Side-chain changes in an antibody Fv designed against a phage tail assembly chaperone

The starting design was an antibody Fv, a pair of heavy and light variable domains, modelled against a bacterial sequence annotated as phage tail assembly chaperone protein E, 41 or 14, possibly a single domain of it. All structures and effects on binding described here were inferred by computation, and none was observed in an experiment.

Target sequence: MAYQIEVKQIKPFPVAEFEVTVSGKTQTTHIVSLEESYFKKLTEGRITAEKLVYLSFEFLLDREPNTSILKRFNLREINHYFPEYENEIVTMF

Starting design: VH: EVQLVESGGGVVQPGGSLRLSCAASGFSFSSSILSWIRQAPGKGLEWVSGIERGSGKTYYRDSVKGRFTISRDNSRKTLYLQMNSLRAEDTAVYYCARNLILSKDVPTLLYWGQGTTVTVSS VL: DIVMTQTPLSLPVTPGEPASISCRSNQDLLDSDGDNRLEWYLQKPGQSPRLLIYKASDRASGVPDRFSGSGAGTDFTLRISRVEAEDVGVYYCMQSLEYPLTFGQGTKVDIK

Predicted structure:
């Protein structure tokens, strides 16, 4: 199933928040928090925060349907659930 | 599409053993928090056992500790419940269930299988 | 163990009317993130349970908006604003704060 992902920043750093809308069989909306320190650690300035969140949802949706993803979570939780995340996401920049 | 399919139920004498299986697809099995829940005929839902992500820690309701063992095989995407020393009060439909992801380690049970029936009678 | 008590245990309703089910815990269900770890499930006749509400008030995907949850701490309510024939079944609350997970006794909702 192909998904359509829309990302909109709704709060600025140092703890940014993004509204992510995922359109597929069922539409879901998620609020993702992102700490500036984690953003910088992960990206080293190579992409925008909005792009990181977008790519992170591509990573998740390759593994999970959108309906199984929590409505509100911190981006750093992805690596806790999927230990390969930090290594794989940097290859997608 | 997410699927959880229980199997291994049947009729067994008191003191006997059964092994339940739950075959899973449509999600990342190794990152799942998994549970067994049972329902005796005409009764309510009762959580039996749970297992954390990966090869994680296991948990049991008191009445089954020492008799039941939960385990997972991540390569086969299968959850197991080994039930030993079965008693009449263990008679129930047994469901497997899987968590809402990115939540806490104590799960919200999002996906449920159809159940498999265990009957313990002489 | 956390004890969950539901009232009423049986709830006959007329289609189109509202319904409410109460769930009370013997201990505060607020977690370290400020979320109330309380879920509502519906088991329709002959079916597996289905998640309706989590964190006391968040609807699971695909659940109609006539279902709403409210409450905090030890007192929680599931409300159906207009009961439909398809809402028949047994409703359970469950706490997800700590192991063992524990359910209320269930509330059987029947349409007259």
């Amino acid at each position: 199933m192909a998904y359509q992902i829309e990302v909109k920043q709704i709060k600025p750093f140092p703890v940014a928040e993004f509204e992510v809308t995922v359109s597929g069989k069922t539409q879901t909306t998620h609020i993702v928090s992102l700490e500036e320190s984690y953003f910088k650690k992960l990206t080293e300035g190579r992409i925008t925060a909005e792009k990181l969140v977008y790519l992170s949802f591509e990573f998740l949706l390759d593994r999970e349907p959108n309906t199984s993803i929590l409505k509100r979570f911190n981006l750093r939780e992805i690596n806790h659930y999927f230990p390969e995340y930090e290594n794989e996401i940097v290859t997608m920049f | 599409e997410v699927q959880l399919v229980e199997s291994g139920g049947g009729v067994v004498q008191p003191g006997g053993s059964l092994r339940l299986s739950c075959a899973a697809s449509g999600f990342s099995f190794s990152s799942s928090i998994l549970s067994w829940i049972r329902q005796a005929p005409g009764k309510g839902l009762e959580w039996v056992s749970g297992i954390e992500r990966g090869s994680g820690k296991t948990y049991y309701r008191d009445s089954v500790k020492g008799r039941f063992t939960i385990s997972r095989d991540n390569s086969r995407k299968t959850l197991y419940l080994q039930m030993n020393s079965l008693r009449a009060e263990d008679t129930a439909v047994y469901y497997c269930a899987r968590n809402l992801i990115l939540s806490k380690d104590v799960p919200t049970l999002l996906y449920w299988g159809q159940g498999t029936t265990v009957t313990v009678s002489s | 163990d956390i004890v969950m008590t539901q009232t009423p245990l049986s709830l006959p309703v007329t289609p189109g009317e509202p319904a409410s089910i109460s769930c009370r815990s013997n201990q505060d269900l607020l977690d370290s993130d400020g979320d109330n770890r309380l879920e509502w499930y519906l088991q329709k006749p002959g079916q597996s349970p289905r998640l309706l509400i989590y964190k006391a008030s968040d609807r699971a995907s695909g659940v109609p908006d006539r279902f709403s949850g409210s409450g905090a701490g030890t007192d929680f309510t599931l409300r159906i604003s207009r009961v439909e024939a398809e809402d028949v079944g047994v409703y359970y609350c469950m706490q997800s704060l700590e192991y063992p997970l524990t359910f209320g006794q269930g509330t059987k909702v029947d349409i007259k």

Residues are numbered sequentially along each chain, without an antibody numbering scheme. The heavy chain supplied most of the starting interface. In CDR-H3, heavy L100, I101, L102 and S103 lay across a largely nonpolar target surface that included I69, L70, F73, I78, Y81 and F82, while heavy R98 formed a salt bridge with target E64. CDR-H1 met target R63, E64, Y81 and F82, and heavy R53 in CDR-H2 reached target H80 and Y81. The light chain touched target T67 and K71 through CDR-L2. Each mutant was built on and compared with the current lead, the best design up to that point.

Heavy L102V, in CDR-H3, was predicted to impair binding. The leucine had rested against target F73 on a strand and E77, I78 and Y81 on a helix, whereas valine reached only E77. Hydrogen bonds to target Y81 also rearranged. Valine is one carbon shorter, and it probably could not span this mostly hydrophobic patch.

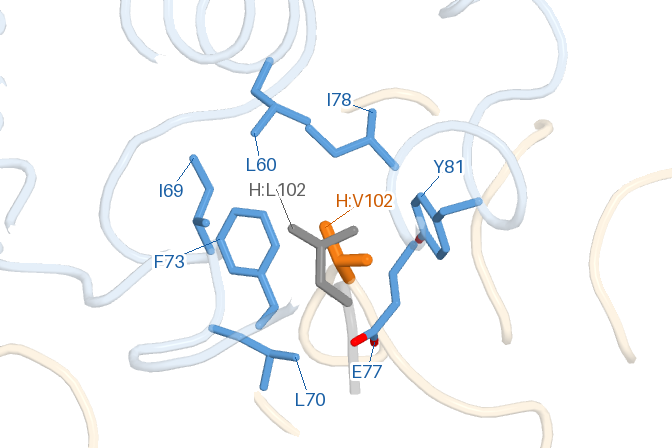
Heavy L102V is shown with the old side chain in gray, the new one in orange and target residues, including F73, E77, I78 and Y81, in blue. These views use one predicted model apiece and draw its polar contacts as dashes; a bond that most other predictions lack is treated as absent in the text.

Heavy S28A, in CDR-H1, was predicted to be neutral. Alanine kept the serine's hydrogen bonds to target R63 and E64 and its contact with F82, while light Y54 gained contacts with target L70 and K71. The bonds at heavy position 28 came from its backbone, which may be why the hydroxyl was dispensable. The starting design remained the lead.

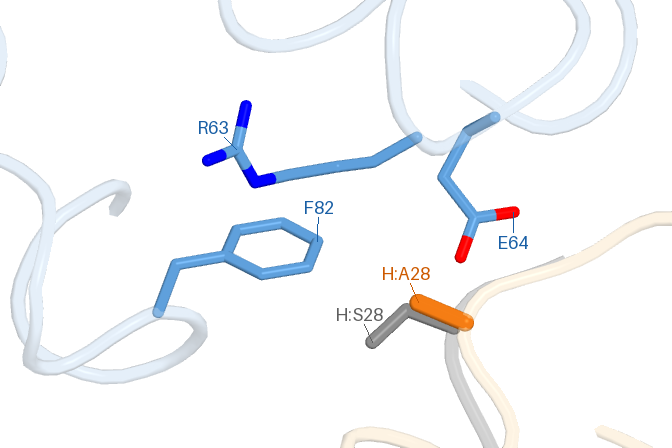
Heavy S28A is shown beside target R63, E64 and F82.

With heavy L102W, predicted affinity fell sharply. The mutant could not be placed reliably on the target, so there were no new contacts to interpret. A reasonable inference is that the large, rigid indole ring did not fit where leucine had sat among target F73, E77, I78 and Y81.

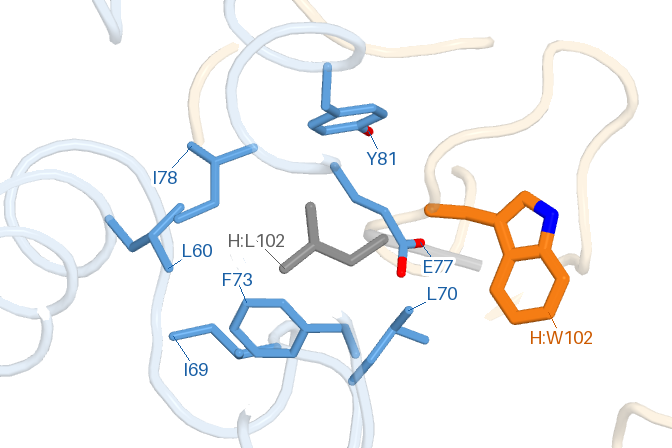
Heavy L102W is shown with target residues including L60, F73, I78 and Y81.

Heavy L102K was predicted to be strongly deleterious, and it too gave no trustworthy binding geometry. Although target E77 offered a possible charge partner, the leucine's other neighbours were nonpolar or aromatic, and burying a charged amine among them would probably be costly. Taken with valine and tryptophan, this suggested a site suited to a medium-sized hydrophobic side chain.

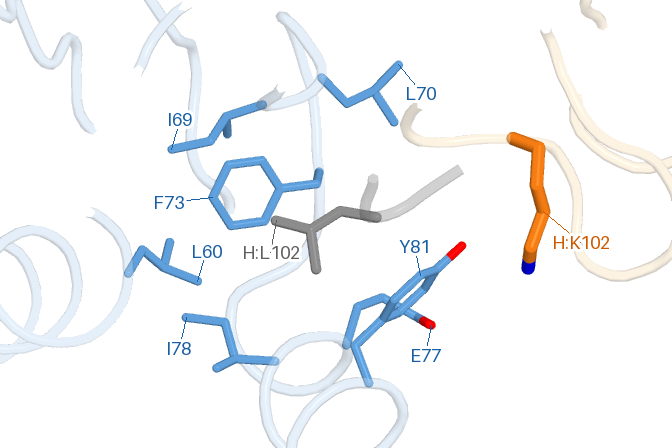
Heavy L102K is laid onto the earlier design's pose, near target F73, E77, I78 and Y81.

The modelled interaction got much weaker with heavy R98Y, at the base of CDR-H3. Arginine had paired with the carboxylate of target E64, and the mutant's position on the target was too uncertain to read. Tyrosine has no positive charge, so loss of the salt bridge was a likely cause, though the ring might also have disturbed the antibody loop.

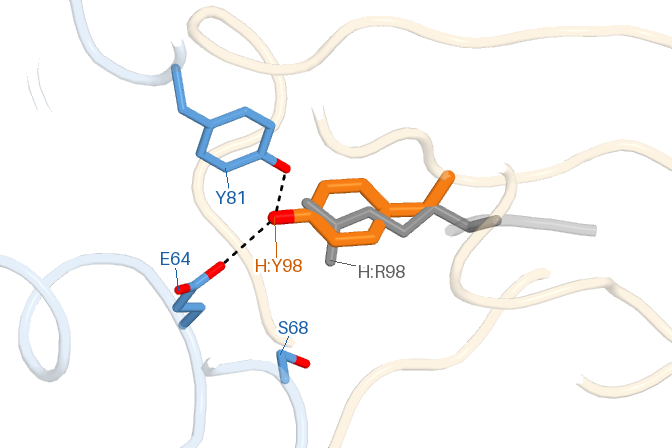
Heavy R98Y is shown with target E64, S68 and Y81.

Heavy S28T left predicted binding about the same. Threonine preserved the serine's contacts with target R63, E64 and F82 and added a side-chain hydrogen bond to the R63 backbone. Light Y54 also engaged target L70 and K71. The extra bond brought no evident benefit, perhaps because it only replaced one with water, and the change was not kept.

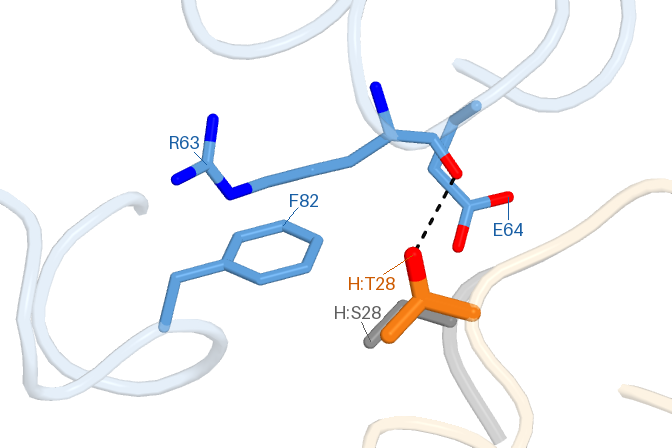
Heavy S28T is shown beside target R63, E64 and F82.

Predicted binding was weaker for heavy I101G. This CDR-H3 isoleucine had done two jobs: its side chain pressed against target E64, I69, Y81 and F82, and its backbone bonded to the backbones of target S68 and L70. Glycine bonded only to S68 and lost all of that packing. Heavy L102 picked up target F82, but this apparently did not offset the missing side chain and a probably more flexible loop.

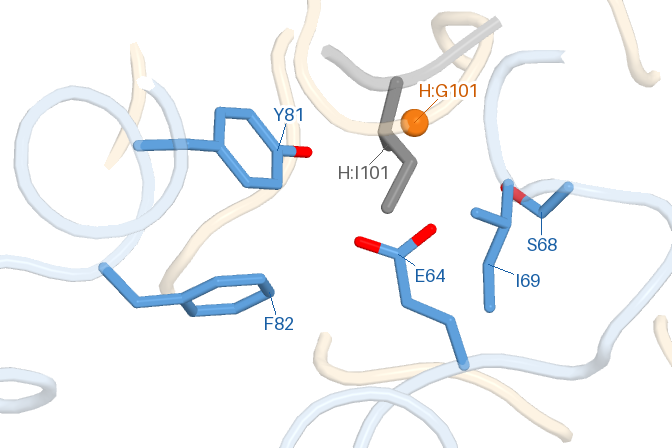
Heavy I101G is shown with target E64, S68, I69, Y81 and F82.

Heavy S31L, in CDR-H1, was predicted to be deleterious. Serine had sat against both target Y81 and F82, but leucine touched only F82. Heavy S28 lost its own contact with F82, although it gained a hydrogen bond to target E64. A small residue may let this loop approach the two aromatic rings more closely than a bulky one can.

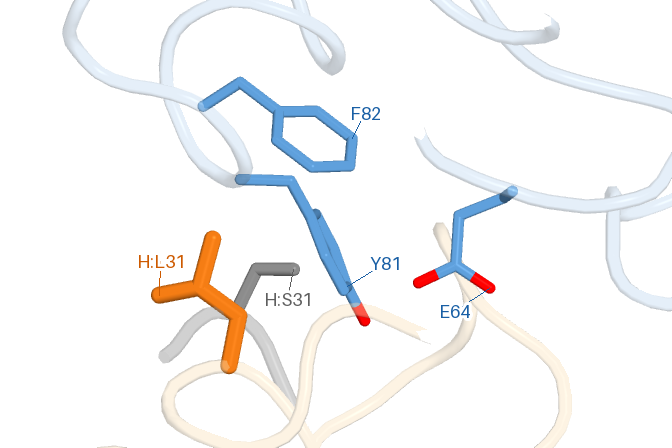
Heavy S31L is shown near target E64, Y81 and F82.

Predicted affinity was essentially unchanged by heavy G26S. This CDR-H1 position lay at the rim of the interface, where glycine grazed target P65 and serine grazed E64. Heavy S28 altered its contacts with target E64, and heavy N99 gained a hydrogen bond to target Y81. The rim seemed to have room for a small side chain without rewarding it, and the lead kept its glycine.

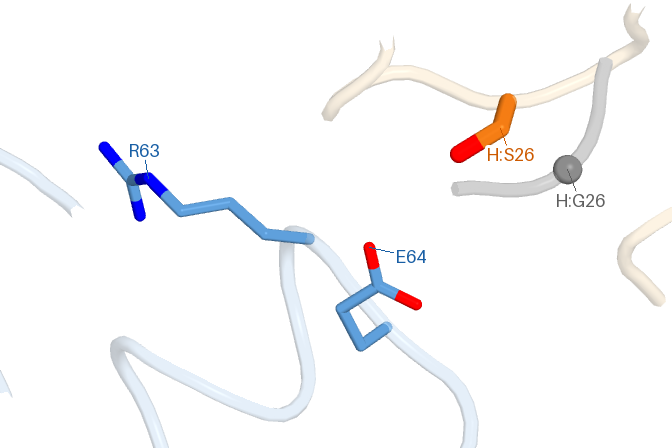
Heavy G26S is shown with target R63 and E64.

Heavy D105F, in CDR-H3, made the modelled interaction weaker. Aspartate had only a marginal contact with target H80, and phenylalanine found no consistent partner, so the contacts explained little. The change may have left a hydrophobic ring exposed or altered the loop's preferred shape.

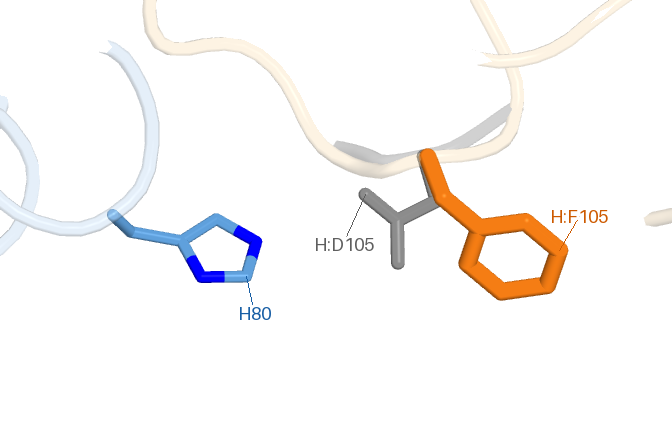
Heavy D105F is shown with target H80.

Heavy L100I, in CDR-H3, was predicted to improve binding. Leucine had touched target S68 and L70, while isoleucine kept only L70. Elsewhere, heavy N99 formed a hydrogen bond to target Y81 and light Y54 settled against target L70. Both contacts had also appeared in mutants that brought no gain, so they were not a sufficient explanation. Isoleucine branches closer to the backbone and may have steadied the loop in its bound shape. This mutant became the current lead.

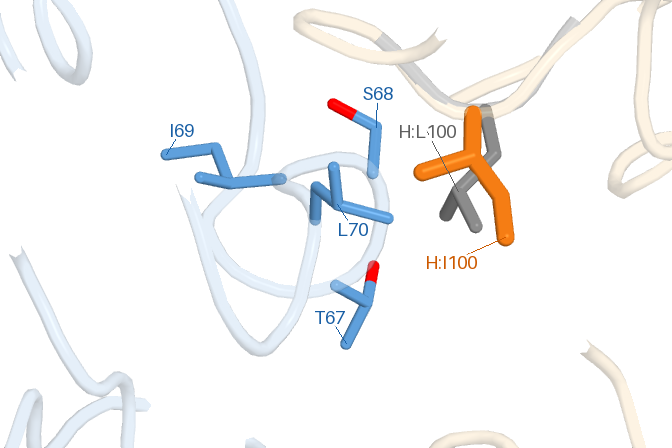
Heavy L100I is shown alongside target T67, S68, I69 and L70.

Heavy S28T, now made on the lead carrying heavy L100I, was again predicted to be neutral. As before, threonine retained the contacts with target R63, E64 and F82 and added a hydrogen bond to the R63 backbone. That bond appeared to be worth little in either background, and serine stayed.

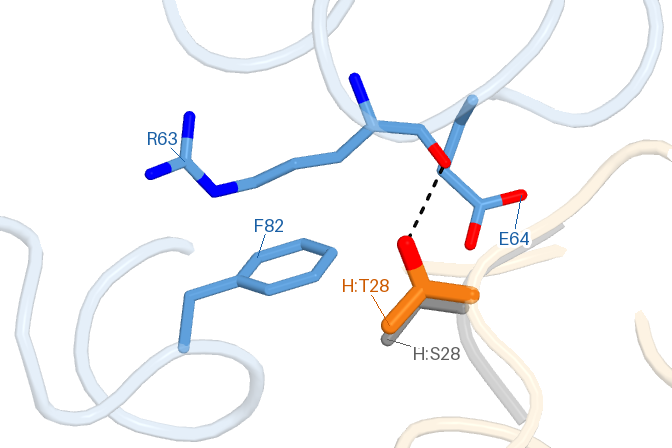
Heavy S28T is shown with target R63, E64 and F82.

Predicted affinity rose with heavy F27I, in CDR-H1. Phenylalanine had only brushed target R63, E64 and P65, whereas isoleucine made a definite packing contact with E64, the salt-bridge partner of heavy R98. The smaller, branched side chain may have let CDR-H1 fit more closely against this target loop. The change was carried forward, making heavy F27I + L100I the current lead.

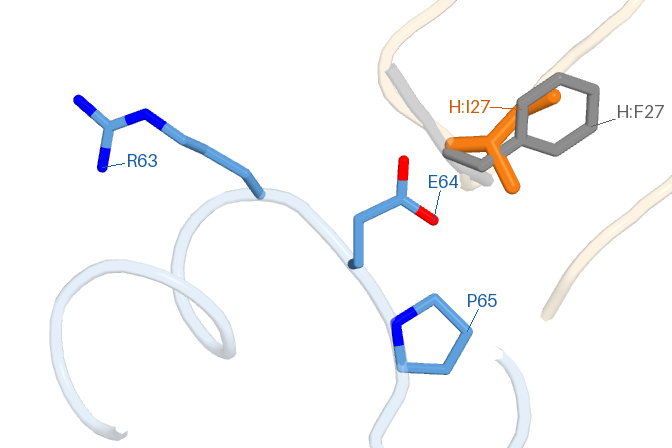
Heavy F27I is shown beside target R63, E64 and P65.

For heavy S103L, in CDR-H3, predicted binding was weaker. Leucine lay against target L70 and kept a backbone hydrogen bond to target Y81, just as serine had. The contacts therefore did not account for the result.

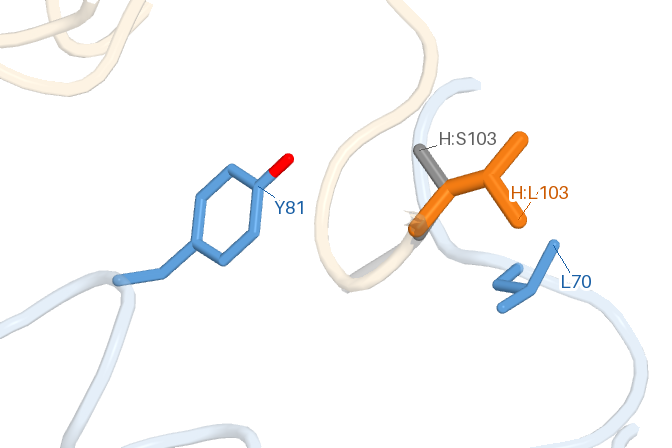
Heavy S103L is shown with target L70 and Y81.

Heavy S103M had no appreciable effect on the modelled interaction and was not adopted. Methionine kept the same contacts with target L70 and Y81, and neighbouring heavy L102 now touched L70 as well. Size alone was thus unlikely to explain the leucine result. A flexible, unbranched chain may adapt to this spot more easily than a forked one.

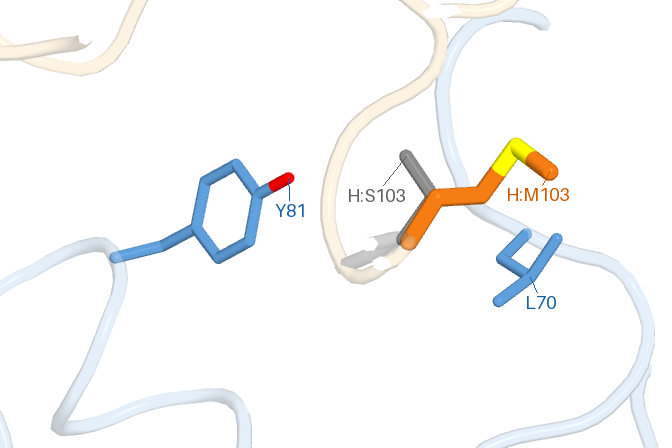
Heavy S103M is shown with target L70 and Y81.

Heavy L110H, near the end of CDR-H3, was predicted to impair binding. Leucine had rested on target S68, while histidine made only glancing contact with T67 and S68. Although both target residues are polar, the imidazole formed no hydrogen bond with them, so the change seemed to give up a close fit for nothing in return.

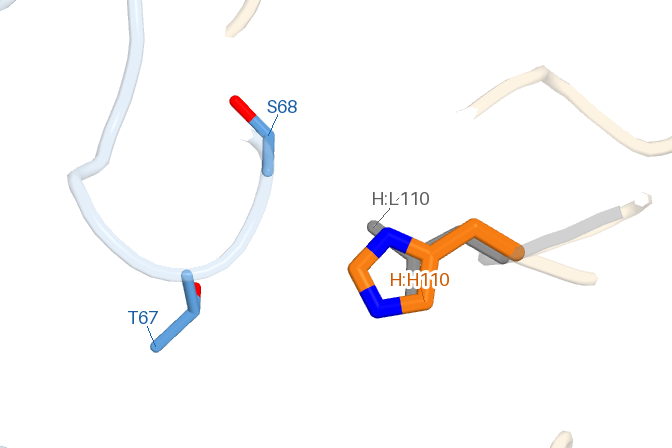
Heavy L110H is shown near target T67 and S68.

Predicted affinity fell steeply with heavy I33P, in CDR-H1. Isoleucine had scarcely reached target Y81, proline made no lasting target contact, and heavy I100 gained a contact with target I69. These small differences did not explain so large an effect. Proline restricts the backbone and removes an amide hydrogen, so it may have distorted the structure supporting the binding loops.

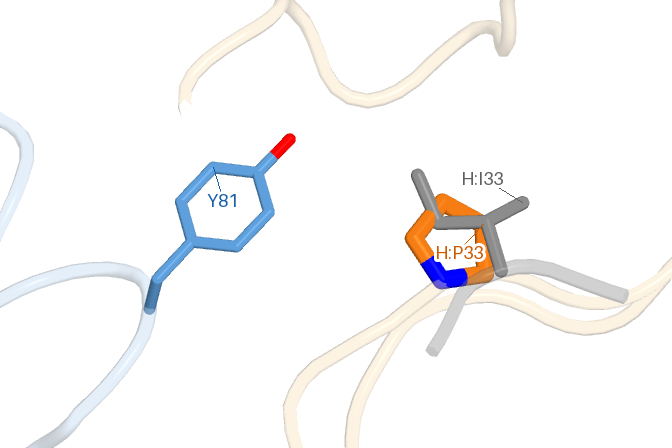
Heavy I33P is shown with target Y81.

Heavy S28I was predicted to be deleterious. In the current lead, serine made a backbone hydrogen bond to target E64 and touched F82. Isoleucine kept both and also leaned on target R63, so no lost contact explained the outcome. Since alanine and threonine had been tolerated in earlier leads, the larger nonpolar side chain may have been crowded or left partly exposed.

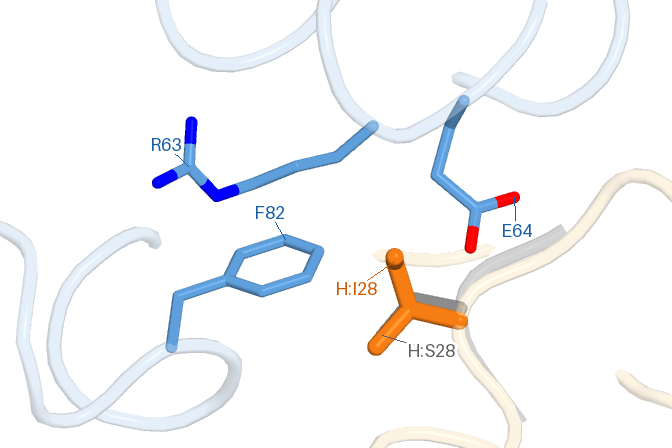
Heavy S28I is shown beside target R63, E64 and F82.

The best design overall was heavy F27I + L100I, with the light chain unchanged. Its predicted binding was much stronger than that of the starting design, and its interface was modelled with confidence.

Final design: VH: EVQLVESGGGVVQPGGSLRLSCAASGISFSSSILSWIRQAPGKGLEWVSGIERGSGKTYYRDSVKGRFTISRDNSRKTLYLQMNSLRAEDTAVYYCARNIILSKDVPTLLYWGQGTTVTVSS VL: DIVMTQTPLSLPVTPGEPASISCRSNQDLLDSDGDNRLEWYLQKPGQSPRLLIYKASDRASGVPDRFSGSGAGTDFTLRISRVEAEDVGVYYCMQSLEYPLTFGQGTKVDIK

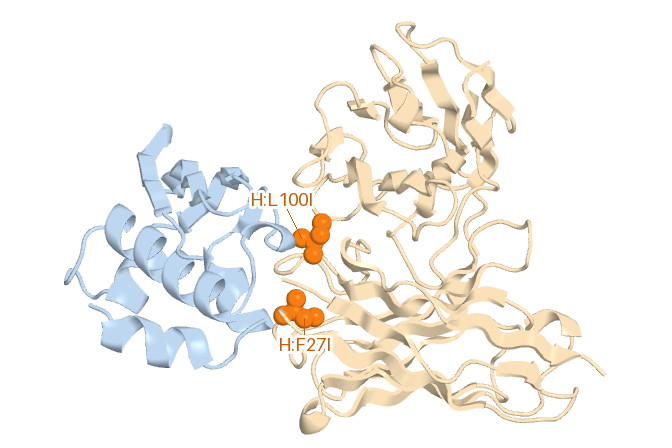
The whole final complex is shown with the target in pale blue, the binder in pale orange and the side chains of heavy F27I + L100I as orange spheres.

For this target, the predictions favored a hydrophobic CDR-H3 stretch with closely fitted side chains. That meant isoleucine at heavy 100 against target L70, isoleucine at heavy 101 against target E64, I69, Y81 and F82, and leucine at heavy 102 among target L60, F73, I78 and Y81. Backbone hydrogen bonds from heavy I101 to target S68 and L70 accompanied this packing. Target E64 was best served by the positive charge of heavy R98, with isoleucine at heavy 27 alongside. Around this core, the predictions favored small residues at heavy 28 and 31, serine or methionine at heavy 103, and leucine at heavy 110.

The predictions argued against a shorter, much bulkier or positively charged residue at heavy 102, against removing the side chain at heavy 101, and against trading the arginine at heavy 98 for tyrosine. They also disfavored large branched side chains at heavy 28, 31 and 103 and histidine at heavy 110. Even positions with little direct target contact needed care, as proline at heavy 33 and phenylalanine at heavy 105 were both predicted to impair binding.